The starting design is a nanobody modelled against a Fis family transcriptional regulator from Cupriavidus, or possibly one domain of it. CDR1 and CDR2 rest on the target's helices, while CDR3 reaches across the helical surface and then pairs with a strand near the target's C-terminus.

Target sequence: MARSKRPRKQYRPKHINPGAIVDAFAARLPMAVDKQQDVSLVAHQSLTALTQGKGSDFDVGCLAVAMNLSMLLSEIGVGREYLSIAIAGQEAVMRCKARAERTGKWGLDGPGIAAIEQAIDLHDQQLEIATQAQMSAVLREMNRRKANPEHVFRVEKENA

Starting nanobody: QVQLQESGGGLVQAGGSLRLSCAASGSIFSYYDMGWYRQAPGKEREQVAGINILGDTNYADSVKGRFTISRDNDTVYLQMNSLKPEDTAVYYCAAENGGLPGLGITTRYWGQGTQVTVSS

Computed backbone of the complex, before any changes:
């Protein structure tokens, strides 16, 4: 049940329906609802796994992307008023990583669980209104920032 | 444990086609970009195709127009047409999440590889 902290919507898309430009038209729409649901499911499952002590670096990676997407979407105007919620989620993920580096165990503290719950709720609402073009733009920006290795800890995993 | 399993490699004549598959087990990769890499003996591993979480694709110039990447939830495919002897390599599936400001975590998972050999 979606409640409470719905981000402010920026606009209702204007639809143009010439058959020859369907791909350009689709870029002005949000992701398909089933895709939104798949993305949201993974974020919630990762939070649950980490809360139960059954999570791994995979789950932290999923939450990191979700929080980063939420932060970047907020920065470009999709839920701008809620940027601090996205940042608090990012900080909770970083605390989880720092704990894992000390202990070898992936888990969230109580404040981290609460922060990420709020940030996932924001993220879900942003997915409903962000266009595919906006999503592509923030994905490109994430890739651009990732190219600066001083800000990225890279982990390579082979099948065991 | 997250695992990626490639299949579909083999021996094929030049001009032929192969379809590689990569099945993910243990997790759904909705927040991960997927890709295919290849490594010929004595050469560095190179990306040949990628597909992001929105389905946008990219290709190395050497395979553009001949190879097609696609994904279906937890399975990623590489359709390879008009194969050339220089495409001979071990092909690896990979999944990678993005790293970001305030977060320094990028994890890349690799499959075991599948051999593709293109004979003259």
């Amino acid at each position: 049940m979606a409640r409470s902290k719905r981000p402010r919507k920026q606009y209702r898309p204007k639809h143009i329906n010439p058959g020859a430009i369907v791909d350009a038209f689709a870029a002005r729409l949000p992701m398909a609802v089933d895709k939104q649901q798949d993305v949201s499911l993974v974020a919630h499952q990762s939070l649950t796994a980490l809360t139960q002590g059954k999570g791994s670096d995979f789950d932290v990676g999923c939450l990191a992307v979700a929080m980063n997407l939420s932060m970047l979407l907020s920065e470009i105007g999709v839920g701008r008023e809620y940027l601090s919620i996205a940042i608090a989620g990012q900080e909770a993920v970083m605390r989880c990583k720092a704990r894992a580096e000390r202990t070898g165990k992936w888990g969230l503290d109580g404040p981290g669980i609460a922060a990420i719950e709020q940030a996932i709720d924001l993220h879900d609402q942003q997915l409903e209104i962000a266009t595919q073009a906006q999503m592509s733009a923030v994905l490109r920006e994430m890739n651009r920032r990732k190219a600066n290795p001083e800000h990225v800890f890279r982990v390579e995993k082979e099948n065991a | 444990q997250v695992q990626l399993q490639e299949s579909g490699g083999g021996l094929v004549q030049a001009g032929g086609s192969l379809r590689l598959s990569c099945a993910a087990s243990g997790s759904i990769f909705s927040y991960y970009d997927m890709g295919w890499y290849r490594q010929a003996p004595g050469k560095e591993r190179e990306q040949v195709a990628g597909i992001n979480i929105l389905g946008d694709t990219n290709y190395a110039d050497s395979v553009k127009g001949r190879f097609t990447i696609s994904r279906d939830n937890d399975t990623v495919y590489l359709q390879m047409n008009s194969l050339k002897p220089e495409d001979t390599a071990v092909y690896y599936c990979a999944a990678e999440n993005g790293g970001l400001p305030g977060l320094g975590i990028t994890t890349r998972y690799w499959g075991q590889g599948t051999q593709v050999t293109v004979s003259s």

Numbering runs sequentially along each chain, without an antibody scheme. In CDR1, Tyr31 sits among target Val39, Val42, Cys62 and Val65, and in CDR2, Leu54 lies against target Met135 and Leu139. CDR3 and the adjoining framework make backbone hydrogen bonds to target Phe153, Val155 and Lys157. All structures here are predictions, and effects on binding are computed from them, not measured. Each round mutates the baseline, the best design up to that point.

Round 1 makes p.Leu103Tyr in CDR3, where the leucine packs against target Gln90 and Met94. The mutation is expected to help, and Tyr103 enters the baseline. The tyrosine keeps Gln90 but loses Met94 in this model, so the contacts do not explain the gain, though a ring with a polar tip may suit this partly polar patch.

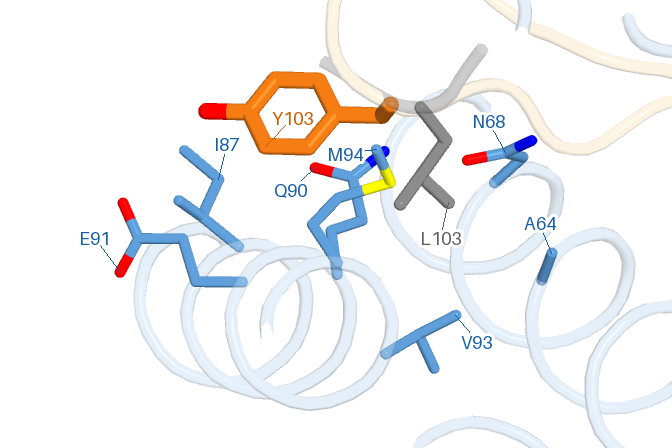
The site of p.Leu103Tyr near target Gln90 and Met94, with the old side chain gray, the new one orange and target residues blue. Only one of the repeated predictions is pictured each time, with dashes for its possible hydrogen bonds; some don't hold up in repeat predictions, and the text doesn't count them.

Round 2 combines p.Tyr31Ile/p.Asn97Thr/p.Gly98Pro/p.Tyr103Leu. Tyr31 fills its helical pocket and hydrogen-bonds to target His123 and the Val39 backbone. In CDR3, Asn97 bonds to the target's Gly61 backbone, Gly98 grazes Met142 and Lys146, and Tyr103 touches Gln90. The set is expected to hurt badly. No reliable pose emerges, and although it removes polar groups, constrains the loop and undoes the previous gain, the blame cannot be apportioned.

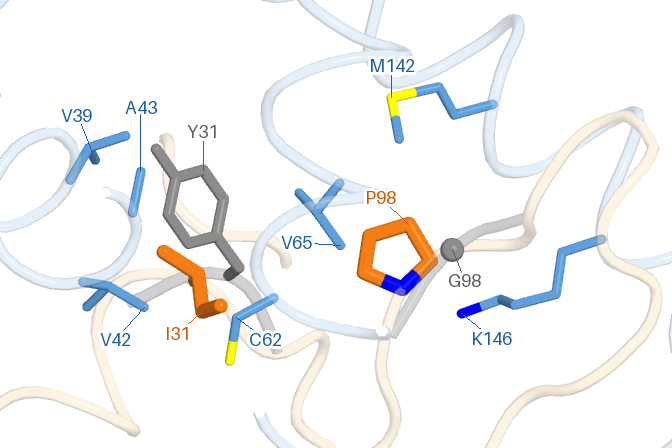
Mutations p.Tyr31Ile and p.Gly98Pro, with target Val39, Val42, Cys62, Met142 and Lys146.

Round 3 tries p.Gly102Arg, at a CDR3 glycine whose backbone hydrogen-bonds to that of target His151. This is expected to hurt severely. The complex cannot be modelled with confidence; perhaps the loop needs glycine's conformational freedom, or has no room for a side chain here.

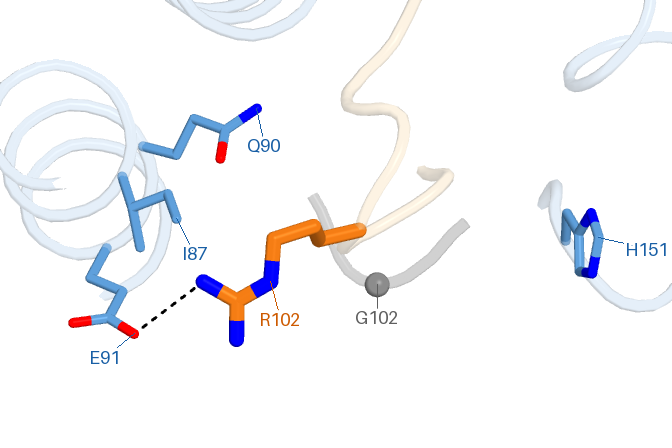
Mutation p.Gly102Arg, with target Gln90, Glu91 and His151.

Round 4 brings p.Tyr31Ile/p.Gly98Phe/p.Thr106Tyr/p.Arg108Thr. Besides the pocket tyrosine and the lightly engaged Gly98, it changes two residues paired with the target strand: Thr106, which packs on target Arg154, and Arg108, which lies near that same positive charge. Together they are expected to hurt, and the baseline stands. Ile31 retains target Val39, Val42 and Cys62 but loses the hydrogen bonds and the rest of the pocket. Phe98 and Tyr106 both reach target Lys146, and strand pairing survives. The underfilled pocket is a plausible cost, though it is not isolated.

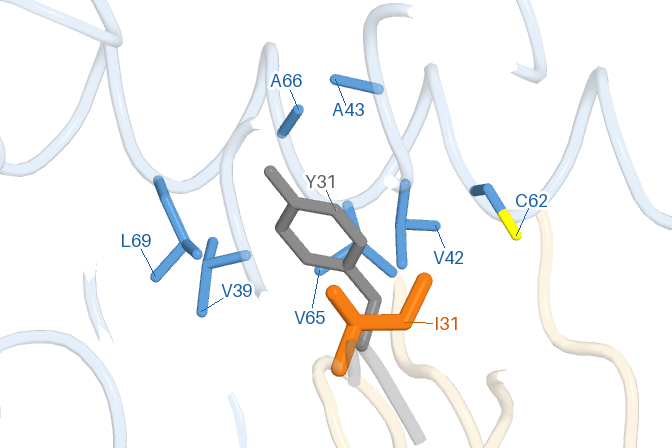
Mutation p.Tyr31Ile, with target Val39, Val42, Cys62, Val65 and Leu69.

In round 5 the mutations are p.Ser30Pro/p.Tyr31Phe/p.Ile53Leu/p.Gly99Tyr. Ser30 lies on target Val39 and Val42 beside the pocket that holds Tyr31, Ile53 touches target Leu139, and Gly99 brushes target Asn68, Met142 and Lys146. The combination is expected to hurt greatly. With all three CDRs altered and no trustworthy pose, the cause remains open.

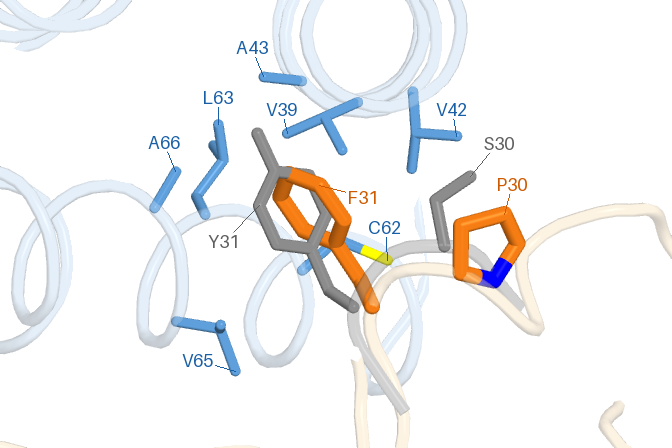
Mutations p.Tyr31Phe and p.Ser30Pro, with target Val39, Val42, Cys62 and Val65.

Round 6 tests p.Gly104Phe, where the CDR3 glycine makes only glancing contact with target Met94, Val152 and Phe153. It too is expected to hurt considerably. The model finds no dependable placement, suggesting that a lightly touching glycine need not mark free space: it may let the loop turn toward the strand.

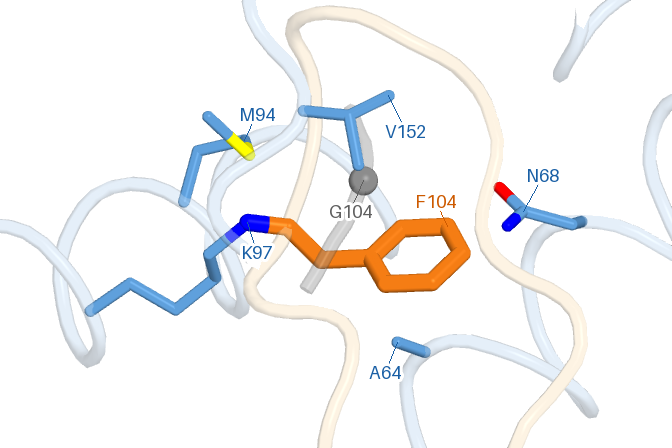
Mutation p.Gly104Phe, with target Met94, Lys97 and Val152.

Round 7 introduces p.Tyr31Met/p.Glu96Trp/p.Pro101Trp/p.Tyr103Gln. Along with Tyr31 in its pocket and Tyr103 on target Gln90, this replaces Glu96, salt-bridged to target Lys146 and Arg154, and Pro101, which rests on target Arg145 and Glu150. These mutations are expected to hurt heavily. The pose is too uncertain to read; lost charge pairing, added bulk and the loss of the pocket ring could all contribute.

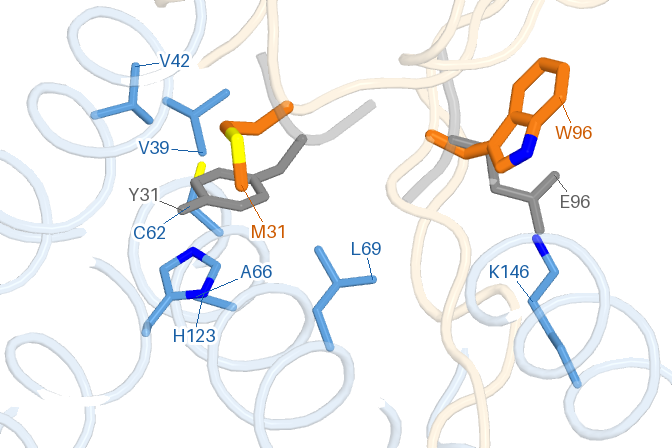
Mutations p.Tyr31Met and p.Glu96Trp, laid onto the baseline pose, with target Val39, Cys62, His123 and Lys146.

Round 8 returns to the glycine bonded to target His151, with p.Gly102Trp. The substitution is expected to hurt a great deal. A neutral aromatic gives no more credible a complex than arginine, so charge alone is an unlikely explanation.

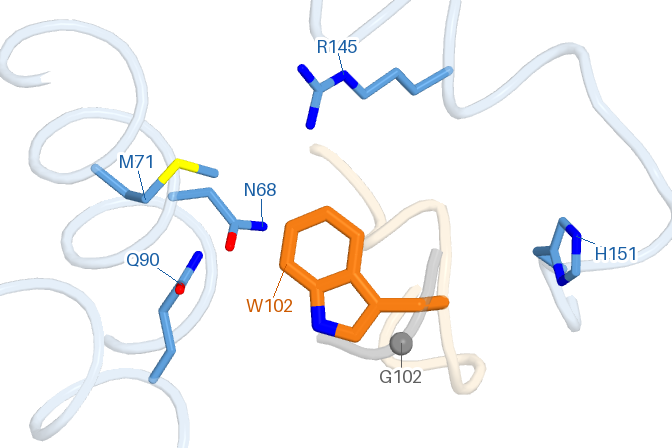
Mutation p.Gly102Trp, with target Asn68, Met71, Arg145 and His151.

Round 9 places a smaller side chain at that same His151 contact, p.Gly102Leu. Again the mutation is expected to hurt severely, and the pose is unresolved. Charged, aromatic and aliphatic replacements all fare alike, pointing to limited room or a backbone shape that favors glycine.

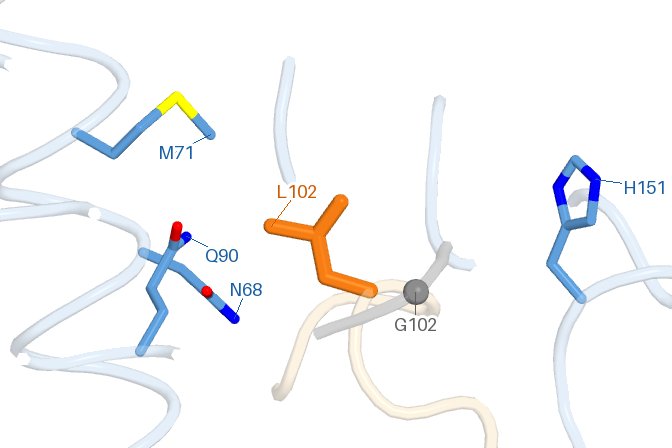
Mutation p.Gly102Leu, with target Asn68, Met71, Gln90 and His151.

Round 10 moves next door with p.Pro101Tyr, replacing the proline that lies against target Arg145 and Glu150. This is expected to hurt substantially. The tyrosine touches target His151 instead, and the binder's Leu100 loses target Met142. Proline probably holds the loop in a shape that also seats its neighbor.

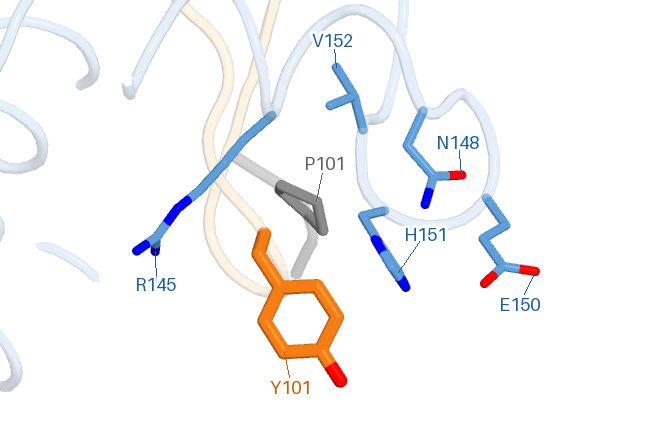
Mutation p.Pro101Tyr, with target Arg145, Glu150 and His151.

Round 11 makes p.Ile28Thr in CDR1, where the isoleucine packs on target Val42. Modest as it looks, it is expected to hurt badly. Threonine still touches Val42, and the binder's Leu4 even gains a backbone bond to target Asn159, so the contacts offer little explanation. A smaller, more polar residue may cover the valine less well or unsettle CDR1.

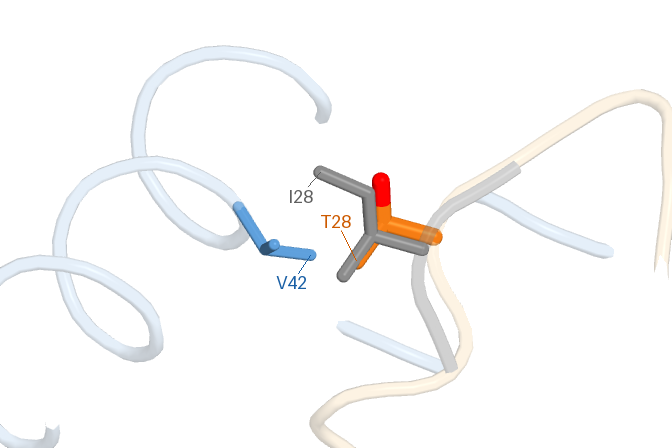
Mutation p.Ile28Thr, with target Val42.

Round 12 tries p.Asp56Asn in CDR2, at an aspartate that only skims target Ser136 in the baseline. The change is expected to hurt markedly. Asparagine skims the same serine, and elsewhere the binder gains contacts, including a salt bridge from Asp33 to target Lys146. The negative charge may matter, but the contacts do not show why.

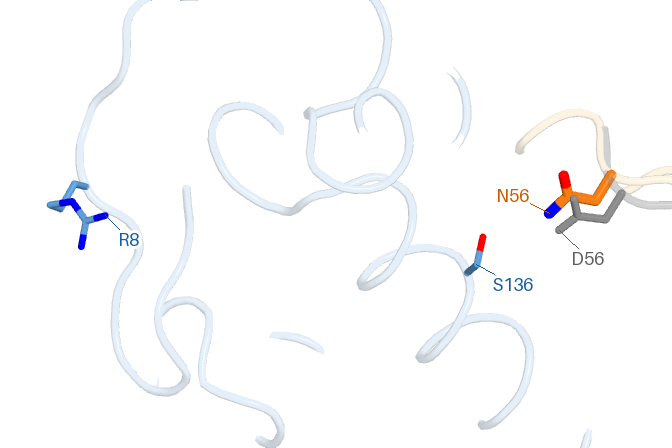
Mutation p.Asp56Asn, with target Arg8 and Ser136.

Round 13 takes p.Thr106Tyr on its own. The threonine pairs through its backbone with target Phe153 and Val155 and packs on Arg154. The mutation is expected to help greatly, and it joins the baseline. Tyr106 keeps those contacts and adds target Lys146 and Val152, while the binder's Tyr32 and Ile105 pick up target Gly61 and Ala64. The ring probably bridges the strand and the end of the neighboring helix, lying against the aliphatic parts of lysine and arginine. Its companions in round 4 apparently masked this benefit.

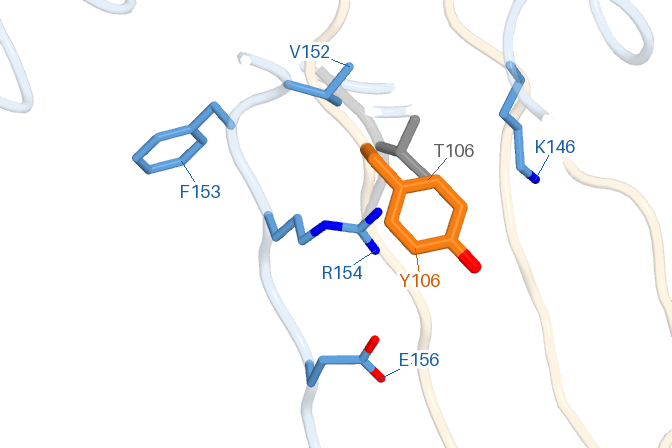
Mutation p.Thr106Tyr, with target Lys146, Val152, Phe153 and Arg154.

Round 14 combines p.Asp33Lys/p.Gly98Ser/p.Leu100Ile/p.Arg108Ser. Asp33 and Gly98 both graze target Asn143, Leu100 packs on target Asn68, Leu72, Met142 and Arg145, and Arg108 adds a salt bridge with target Glu156 to its strand pairing. The set is expected to help, and all four are carried forward. Ser98 now packs on Met142 and hydrogen-bonds to Asn143, Ile100 keeps its partners except Met142, and Lys33 makes no consistent contact. Ser108 preserves the pairing without the salt bridge. The new bond from Ser98 is an appealing explanation, but no variant isolates it.

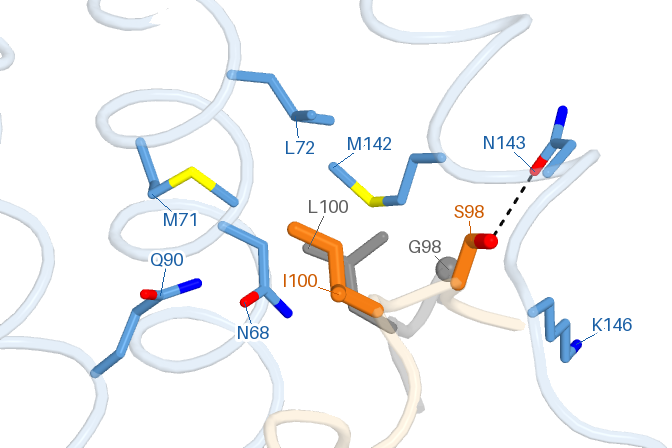
Mutations p.Leu100Ile and p.Gly98Ser, with target Asn68, Leu72, Met142 and Asn143.

Round 15 makes p.Tyr31Phe alone, removing just the hydroxyl that bonds to target His123 and the Val39 backbone. This is expected to hurt severely. Phenylalanine keeps most of the pocket packing, but both hydrogen bonds and the contact with target Leu69 disappear. The pocket seems to need a polar anchor as well as a ring, which may also bear on the earlier combinations that replaced Tyr31.

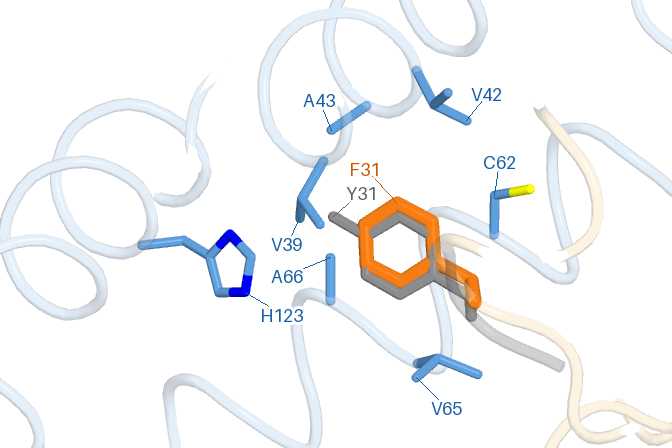
Mutation p.Tyr31Phe, with target Val39, Val42, Cys62, Val65 and His123.

Round 16 tests p.Tyr106Met, where the tyrosine now packs on target Lys146 and Val152 and pairs with the Phe153 backbone. The swap is expected to hurt considerably. Methionine holds only Lys146, and the binder's Ile100 and Tyr103 lose contacts with target Leu72 and Asn68, respectively. A flexible chain apparently cannot brace CDR3 as the flat ring does.

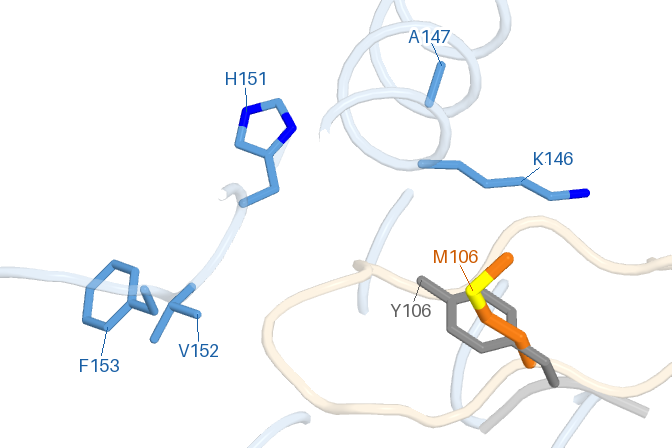
Mutation p.Tyr106Met, with target Lys146, Val152 and Phe153.

Round 17 is the reversion p.Ile100Leu, at a residue packed on target Asn68, Leu72 and Arg145. It is expected to make little difference, so the baseline keeps isoleucine. Leucine holds the same partners and recovers target Met142. Either isomer seems to fit, implying that the gain in round 14 came from among the other mutations.

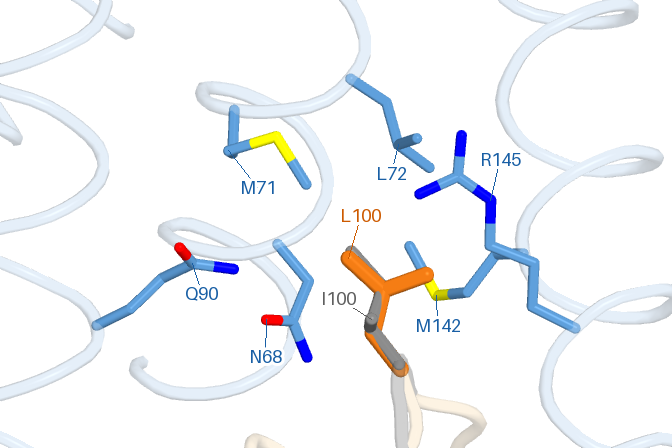
Mutation p.Ile100Leu, with target Asn68, Leu72, Met142 and Arg145.

Round 18 applies p.Ser98Arg/p.Ile100Leu/p.Tyr103Leu/p.Ile105Glu. Ser98 bonds to target Asn143, Ile100 sits by target Leu72, and Tyr103 touches target Asn68, Gln90 and Met94. Ile105 nestles among target Val60, Ala64, Val93, Met94, Lys97 and Trp106. The combination is expected to hurt badly. Arg98 lands beside the like charge of target Lys146, Leu100 keeps only Asn68, Leu103 only Met94, and Glu105 finds no stable partner. Charge repulsion and a carboxylate unsuited to a largely hydrophobic pocket are likely costs, though neither is tested separately.

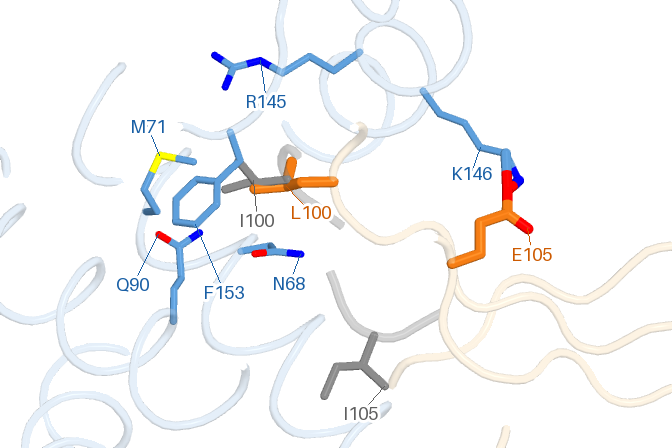
Mutations p.Ile105Glu and p.Ile100Leu, with the baseline laid onto the new pose near target Asn68, Met71, Arg145 and Phe153.

The best design is therefore the baseline from round 14, carrying p.Asp33Lys/p.Gly98Ser/p.Leu100Ile/p.Leu103Tyr/p.Thr106Tyr/p.Arg108Ser. Its interface is confidently modelled, and it is predicted to bind far better than the starting design.

Its sequence: QVQLQESGGGLVQAGGSLRLSCAASGSIFSYYKMGWYRQAPGKEREQVAGINILGDTNYADSVKGRFTISRDNDTVYLQMNSLKPEDTAVYYCAAENSGIPGYGIYTSYWGQGTQVTVSS

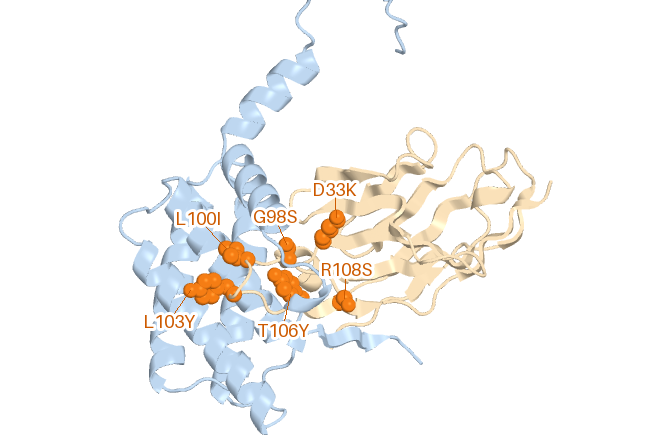
The whole final complex, with the target pale blue, the binder pale orange and side chains that differ from the start as orange spheres.

For this target, the predictions favor a binder that grips the helices and pairs with the C-terminal strand. Binder position 31 wants tyrosine, with its ring in the hydrophobic pocket and its hydroxyl reaching target His123 and the Val39 backbone. Tyrosine is also preferred at binder position 106, against target Lys146 and Val152, and at 103, by target Gln90. Binder Ile105 fills another hydrophobic pocket, and position 100 accepts isoleucine or leucine. Serine at 98 fits beside target Asn143 and serine at 108 suffices for strand pairing, although their support comes only from a combination.

The predictions also favor keeping the binder's Pro101, Gly102 and Gly104, which probably shape CDR3, and its Ile28 and Asp56, whose importance their contacts understate. They argue against bulky replacements for those glycines, against losing the hydroxyl at 31 or the ring at 106 and, more tentatively, against a positive charge at 98 or a negative one at 105.